The starting design is a 120-residue nanobody against a DUF3718 domain-containing protein from Pseudidiomarina.

Target sequence: MIGLGTAKKSLLTVMSTALLLTSGAVGAQPALATFGDDVALLFCSQVRHNNSQDFRNKLREYRLRIRDIYPRIRCNGESMIQFAHHSGSAEIGRFIANSVLIRDLYDVGDVSWARQLPQQNSIRQVIEERLQQVSQ

Starting binder: DVQLVESGGGLVQAGGSLGLSCAASGTISSFDDMGWYRQAPGKQREMVATSKRSGSTFYADSAKGRFTISRDNAKNTVYLQMNSLKPEDTAVYYCNYDKEINPIVSLDYWGQGTQVTVSS

The predicted pose of the binder on its target:
């Protein structure tokens, strides 16, 4: 049984899922921004710098919000938040976790991943705080 | 950018069969994975099957023995043959295209989804 676990990919749940029947609850989802491959290369590299101001300045230069690109980009097979954690870039990890859509945190597997971290981990704390605020 | 067009969904009786198709177009990579995911009402999206351009395939336990993924690299198209369908296979099925830019960085693209409904 080859290939177990190698294809764990998160999915954007809301793009066209509810065409038929999820009556009443379907809001329009903003389309993801169009961006070139160079944006993905740049921002995976930027995540390792652990400087949220430089990261935000680059987003501004490209006229992008992190939420516009986050769910599509993977760095070393991981989400940018997970890659930030494993790269020691806690400042960037917290910035991204505060900035992206909650549904994307679920879709790319960040919520279940964060629960495996120590309770004191600052990225885990940001994600959990955001989930608590939405439930209010 | 990559565009994905799924087709082949529909209503089928339990025990029946259905074939799904997904064609990718646009800026296609020589190193990519294609696959199928599904989301049933009230559940999280789950992987069903994936295929590397090399031909290597991977299946969720729920799909093994009943579903077959295949791909035509010349057409950039992936297929999912679903046999022995059960009501619990009812879901929206999504095509996924994982575009490798380099060994470290990739992009995920998703189709609109196609509804599969298995009646008892």
């Amino acid at each position: 049984m080859i290939g177990l676990g190698t294809a764990k990919k998160s999915l954007l749940t809301v793009m066209s899922t509810a065409l038929l029947l999820t009556s009443g609850a379907v809001g329009a989802q903003p389309a993801l921004a169009t961006f070139g491959d160079d944006v993905a290369l740049l921002f995976c590299s930027q995540v390792r710098h652990n400087n949220s101001q430089d990261f935000r300045n680059k987003l501004r230069e490209y006229r992008l919000r992190i939420r516009d690109i986050y769910p599509r980009i993977r760095c070393n097979g991981e989400s940018m938040i997970q890659f930030a954690h494993h790269s020691g870039s806690a400042e960037i990890g917290r910035f991204i976790a505060n900035s992206v859509l909650i549904r994307d945190l679920y879709d790319v597997g960040d919520v279940s991943w964060a629960r495996q971290l120590p309770q004191q981990n600052s990225i885990r704390q940001v994600i959990e705080e955001r989930l608590q605020q939405v439930s209010q | 950018d990559v565009q994905l067009v799924e087709s082949g969904g529909g209503l089928v009786q339990a025990g029946g069969s259905l074939g799904l198709s997904c064609a990718a177009s646009g800026t296609i990579s020589s190193f990519d994975d294609m696959g199928w995911y599904r989301q049933a009402p009230g559940k999280q999206r789950e992987m069903v099957a994936t295929s590397k351009r090399s031909g290597s395939t991977f299946y969720a336990d729920s799909a093994k023995g009943r579903f077959t993924i295949s791909r035509d690299n010349a057409k950039n198209t992936v297929y999912l043959q679903m046999n022995s369908l059960k009501p619990e296979d009812t879901a929206v099925y999504y095509c996924n295209y994982d575009k490798e830019i380099n060994p470290i960085v990739s992009l995920d693209y998703w189709g609109q989804g196609t509804q599969v409904t298995v009646s008892s």

All structures and binding effects here are model predictions, and experiments might show otherwise. Numbering is sequential along each chain, with no antibody scheme.

The binder sits on the target through CDR3. Its Ile104, Ser106 and Asp108 form backbone hydrogen bonds with target Asn76, Arg74 and Arg72, like neighboring strands in a sheet. Between them, binder Val105 rests on target Ala40, Leu41 and Cys44 in a helix, and binder Leu107 lies against target Phe35, Ala40, Arg72 and Ile73. Binder Ile101 covers target Asp37 and Leu41. Salt bridges join binder Asp98 and Asp108 to target Arg74, and binder Lys99 to target Asp37.

## Variant 1: F58Y

F58Y is predicted to be neutral for binding. The swap adds a hydroxyl to a CDR2 ring that has no lasting target contact in either form. The pose shifts, but the starting design stays.

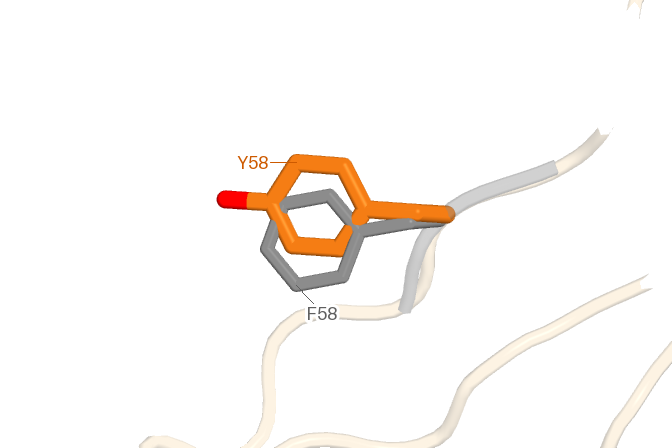
F58Y, with the old side chain gray and the new one orange; target residues, blue in close-ups, are too distant to appear. These views use one predicted model apiece and draw its polar contacts as dashes; only those that persist from model to model count as bonds in the text.

## Variant 2: I101K and D108E

Adding I101K and D108E to the binder should, by prediction, make binding far weaker. Lysine puts a charge where isoleucine covered target Asp37 and Leu41, and glutamate lengthens the acid that paired with target Arg74. Either could upset the fit, but no reliable pose emerges to show how. Neither swap is kept.

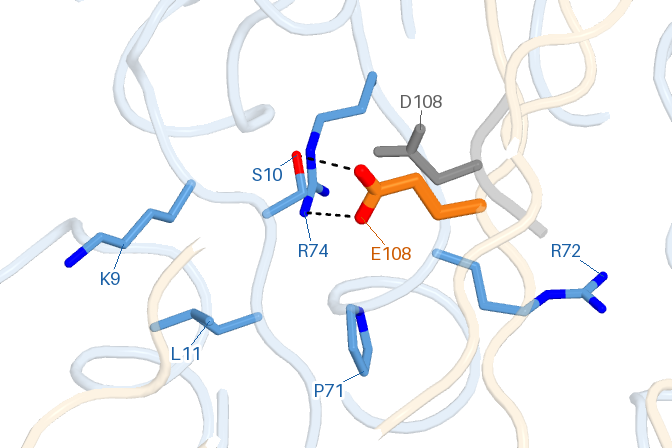
D108E, with target residues including Pro71, Arg72 and Arg74.

## Variant 3: I101G and I104N

The predicted effect of I101G with I104N, judged against the best design so far, is a large reduction in binding. Glycine removes the side chain lying on target Asp37 and Leu41, while asparagine makes the one beside target Asn76 polar. Lost packing or a floppier loop may be responsible, though the complex is too uncertain to tell. Both swaps are dropped.

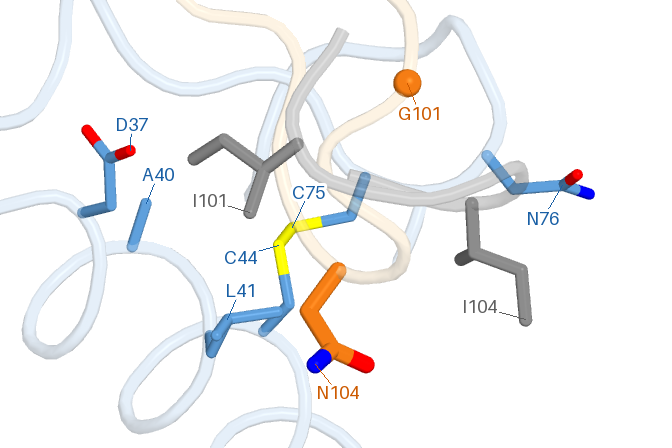
I101G and I104N laid onto the earlier pose, with target Asp37, Leu41 and Asn76.

## Variant 4: V105R and L107P

Think of V105R with L107P as a large downgrade to predicted binding. Arginine brings bulk and charge to the nonpolar patch of target Ala40, Leu41 and Cys44. Proline gives up leucine's reach toward target Phe35 and constrains the paired backbone. Both look disruptive, but the binder cannot be placed with confidence, and the starting design stands.

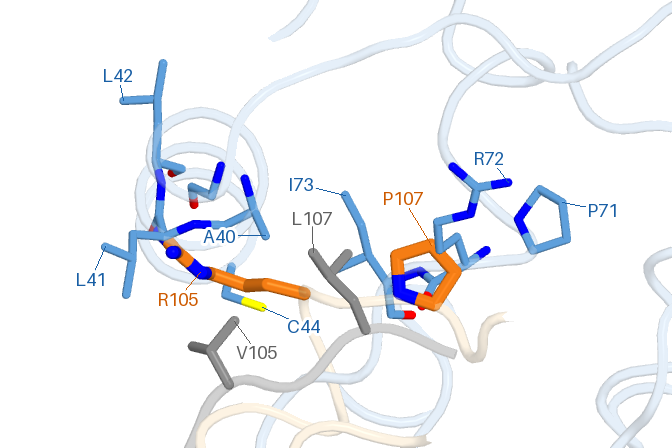
V105R and L107P laid onto the earlier pose, with target Ala40, Leu41, Cys44, Arg72 and Ile73.

## Variant 5: I101V and N102S

Against the target, I101V with N102S makes for a better predicted binder. The smaller valine still covers target Asp37 and Leu41, and serine, like the asparagine before it, only grazes that leucine. As the pose shifts, binder Asp108 settles against target Arg74 and binder Ile104 loses its packing against target Asn76. Smaller side chains may let the loop seat better, though neither swap can be credited alone. Both are carried forward.

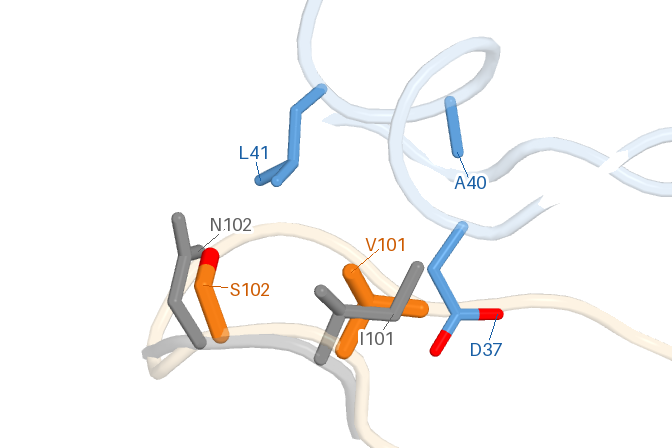
I101V and N102S, with target Asp37, Ala40 and Leu41.

## Variant 6: S106Y and Y109F

S106Y with Y109F is predicted to be strongly unfavorable for binding. Binder Tyr106 keeps the backbone bond to target Arg74 and leans on that residue, which loses its packing with binder Asp108 but gains a salt bridge to binder Asp98. Binder Phe109 lies on target Arg72 as the tyrosine did. These contacts do not explain so large a loss, and the pair is dropped.

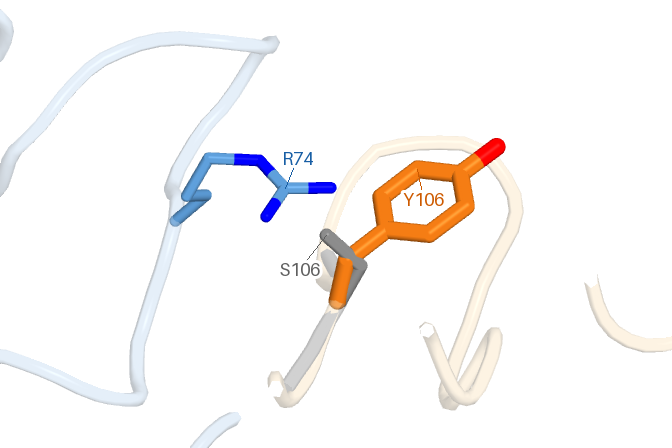
S106Y, with target Arg74.

## Variant 7: V101Y and L107D

Adding V101Y and L107D is expected to make binding far weaker. Aspartate puts a charge where leucine met target Phe35, Ala40 and Ile73, a probably costly place to shed water. Tyrosine may also crowd target Asp37 and Leu41. With no trustworthy pose, both remain inferences, and neither swap is kept.

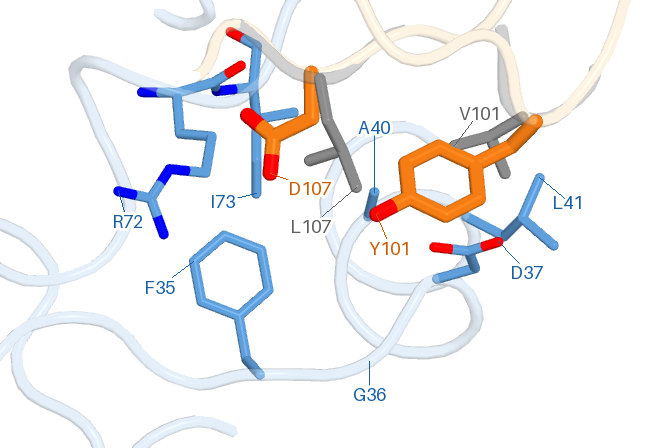
V101Y and L107D laid onto the earlier pose, with target Phe35, Asp37, Ala40, Leu41 and Ile73.

## Variant 8: V105T and Y109F

The computed effect of V105T with Y109F is a large reduction in binding from the best design so far. The pose shifts, yet threonine still touches target Ala40, Leu41 and Cys44, and phenylalanine still touches target Arg72. Threonine has valine's shape but brings a hydroxyl to a nonpolar patch, which may be costly. However, Y109F also appears in variant 6, so losing the tyrosine hydroxyl could matter too. Both are dropped.

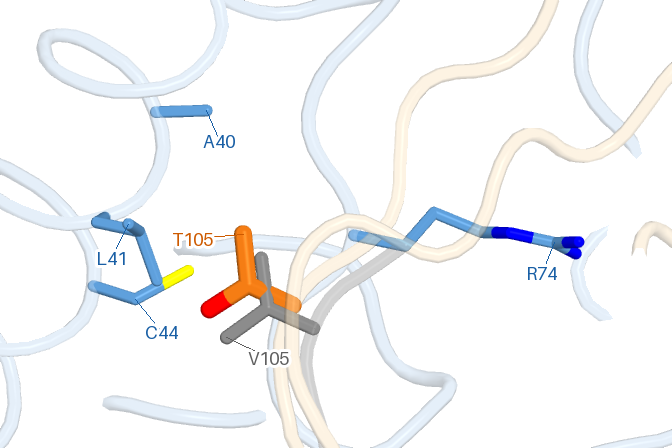
V105T, with target Ala40, Leu41, Cys44 and Arg74.

## Variant 9: K99R and V101R

Think of K99R with V101R as a steep downgrade to modelled binding. Binder Lys99 already paired with target Asp37, while binder Val101 covered that acid and target Leu41. Two bulky, mutually repelling arginines may be more than this spot can hold, although there is no dependable pose to confirm it. Neither is kept.

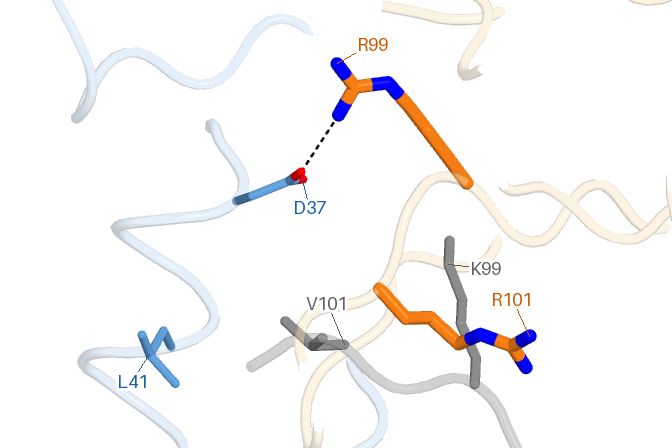
K99R and V101R, with target Asp37 and Leu41.

## Variant 10: I104D

Against the target, I104D makes for a better binder in the model. The backbone bond to target Asn76 persists, and the contact changes come elsewhere as the pose shifts. Binder Asp98 gains a salt bridge to target Arg74, binder Lys99 presses against target Asp37, and binder Asp1 hydrogen bonds to the backbone of that same aspartate. Binder Leu107, Asp108 and Tyr109 lose packing against target Ile73, Arg74 and Arg72, respectively.

The isoleucine had already stopped packing against the target, so replacing it probably costs little, and an acid may suit a stretch that pairs with an arginine-bearing segment. I104D is carried forward.

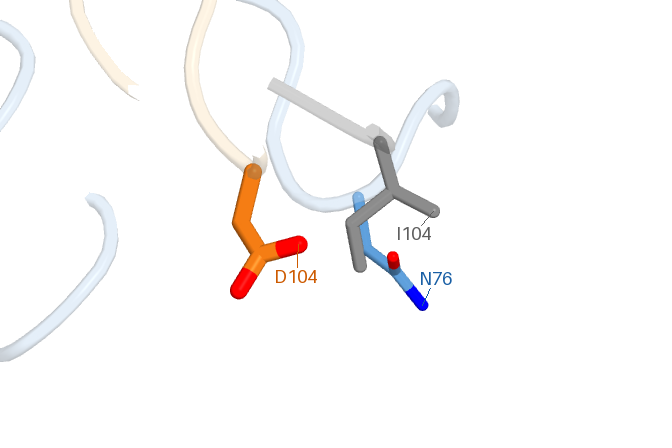
I104D, with target Asn76 and the old binder laid onto the new pose.

## Variant 11: I28L and R53Y

I28L with R53Y is computed to be highly unfavorable for binding. These binder positions, in CDR1 and CDR2, make no sustained target contact before or after. The pose shifts, but the contacts leave the loss unexplained. Both swaps are dropped.

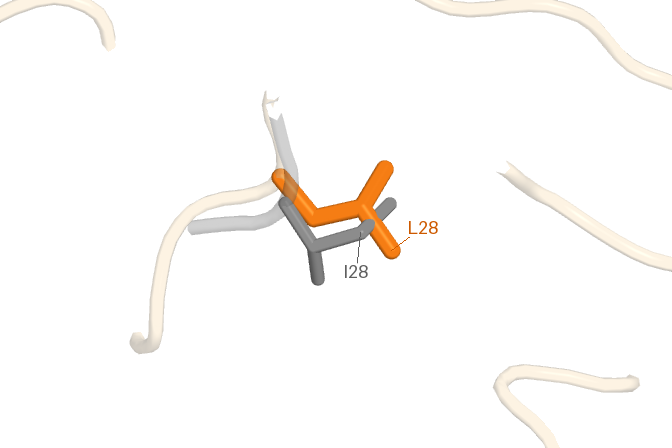
I28L, with no target residue near enough to draw.

## Variant 12: R53Y and F58Y

Adding R53Y and F58Y should make binding weaker, according to the model. The pose moves, though neither CDR2 position holds on to the target in either form. R53Y is shared with the previous variant, which casts suspicion on it without isolating it. The pair is not kept.

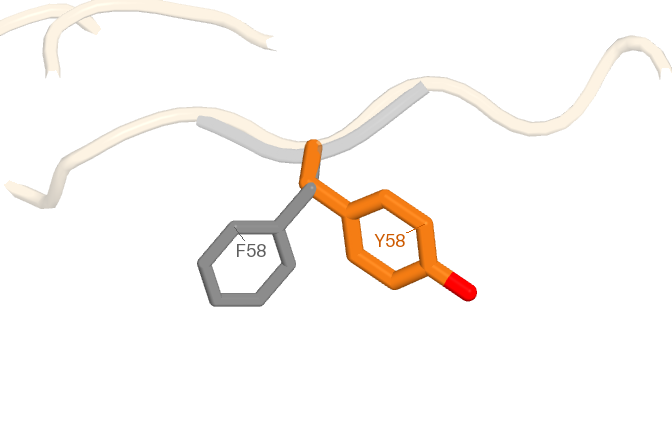
F58Y in the variant carrying R53Y, with no target residue in range.

## Variant 13: S54D and F58Y

The predicted effect of S54D with F58Y, judged against the best design so far, is an improvement in binding. Again the pose shifts with no stable contact from either CDR2 position, so the contacts offer no explanation. F58Y alone was neutral, which hints at S54D, but that comparison used the starting CDR3. Both are carried forward.

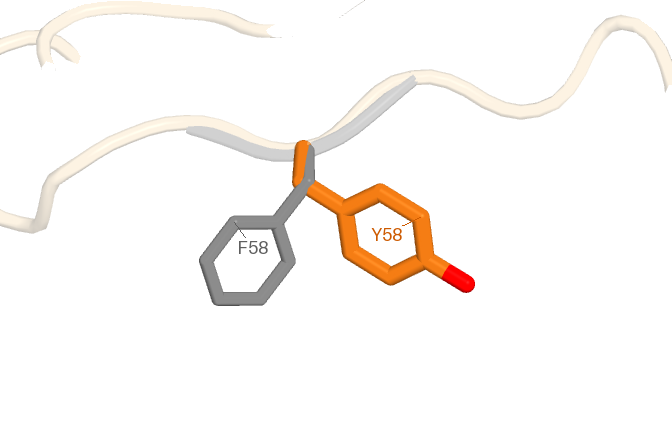
F58Y in the variant carrying S54D, with no target residue in range.

## Variant 14: S106N and L107Y

Think of S106N with L107Y as a major downgrade to expected binding. Binder Ser106 held target Arg74 through backbone pairing and further hydrogen bonding. In the shifted pose, asparagine instead bonds to target Arg67 and the backbone of target Ser99 and Val100. Tyrosine finds no lasting contact, whereas leucine sat against target Phe35, Gly36, Ala40 and Arg72. The larger side chains may not fit the original site, and neither is kept.

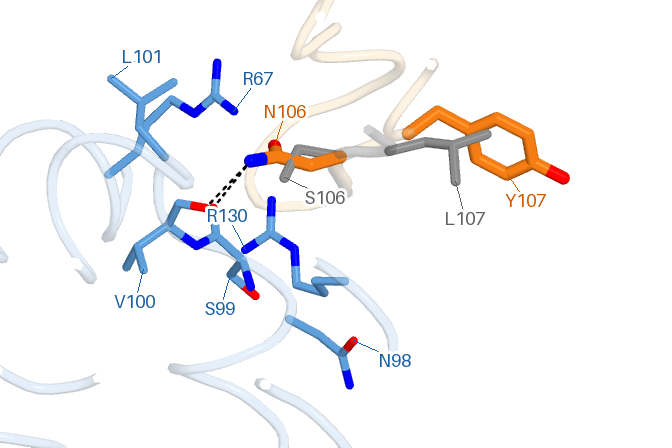
S106N and L107Y, with target Arg67, Ser99 and Val100 and the old binder laid onto the new pose.

## Variant 15: D104E and L107Q

Against the target, D104E with L107Q makes for a far worse predicted binder. Glutamate lengthens the acid beside target Asn76, and glutamine puts a polar amide where leucine met target Phe35 and Ala40. Lost hydrophobic packing is a plausible cause, but the swaps are not separated and the pose is unresolved. Both are dropped.

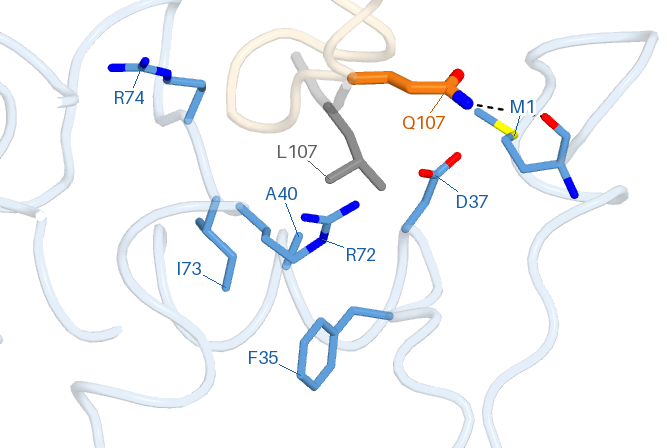
L107Q, with target residues including Phe35, Ala40, Arg72 and Ile73.

## Variant 16: S106P

S106P is predicted to be very unfavorable for binding. Proline lacks both the backbone amide hydrogen used in strand pairing and serine's hydroxyl, so it probably breaks the hydrogen bonding to target Arg74. No convincing pose emerges, and serine stays.

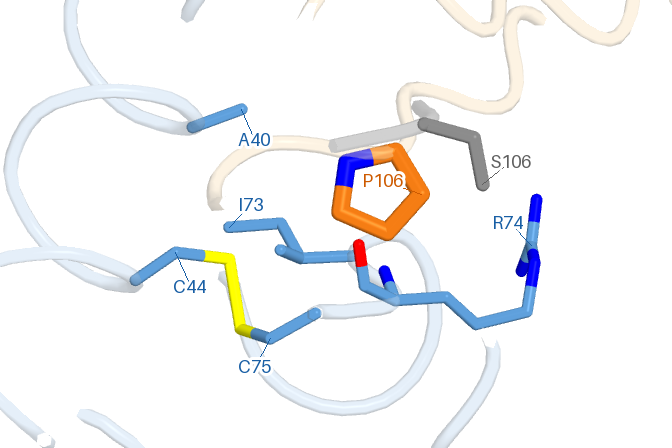
S106P laid onto the earlier pose, with target Ile73, Arg74 and Cys75.

## Variant 17: D98I

Adding D98I to the binder is expected to make binding weaker. The salt bridge to target Arg74 disappears, and the binder takes a different pose in which isoleucine only brushes target Gly5 and Thr6. This suggests that the acid helps locate CDR3 at its site, and the swap is not kept.

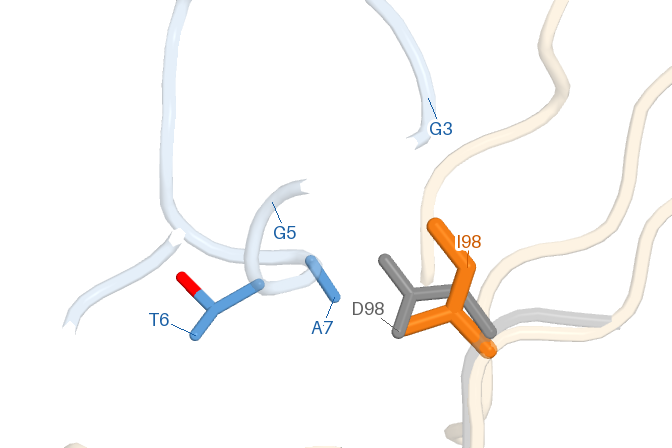
D98I, with target Gly5 and Thr6 and the old binder laid onto the new pose.

## The resulting design

The best design overall is variant 13, carrying S54D, F58Y, I101V, N102S and I104D. It is predicted to bind far better than the start, and its interface is modelled with confidence.

Final binder: DVQLVESGGGLVQAGGSLGLSCAASGTISSFDDMGWYRQAPGKQREMVATSKRDGSTYYADSAKGRFTISRDNAKNTVYLQMNSLKPEDTAVYYCNYDKEVSPDVSLDYWGQGTQVTVSS

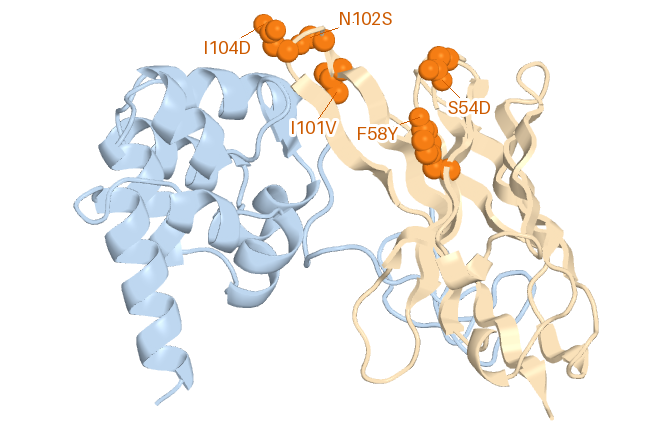
The whole final complex, with the target pale blue, the binder pale orange and the side chains that differ from the start as orange spheres.

## What this target wants

The predictions favor a CDR3 whose backbone at positions 104, 106 and 108 pairs with target Asn76, Arg74 and Arg72. Aspartate is preferred to isoleucine at binder position 104, and serine suits 106. Alongside, they favor aliphatic side chains: binder Val101 on target Asp37 and Leu41, binder Val105 on target Ala40, Leu41 and Cys44, and binder Leu107 by target Phe35 and Ala40.

Complementary charges surround this core, with binder Asp98 and Asp108 facing target Arg74 and binder Lys99 facing target Asp37. In the final model, binder Tyr109 also hydrogen bonds to target Asp37, and binder Trp110 rests on target Arg72. Binder Ser102, Asp54 and Tyr58 are worth keeping, though each arrived in a pair and none has a clear contact role.

The predictions argue directly against proline at binder position 106 and isoleucine at 98. On the less certain evidence of paired swaps, they also discourage glycine or large residues at 101, polar or charged ones at 105 and 107, added bulk at 106 and 107, and the swaps L107P, Y109F and R53Y.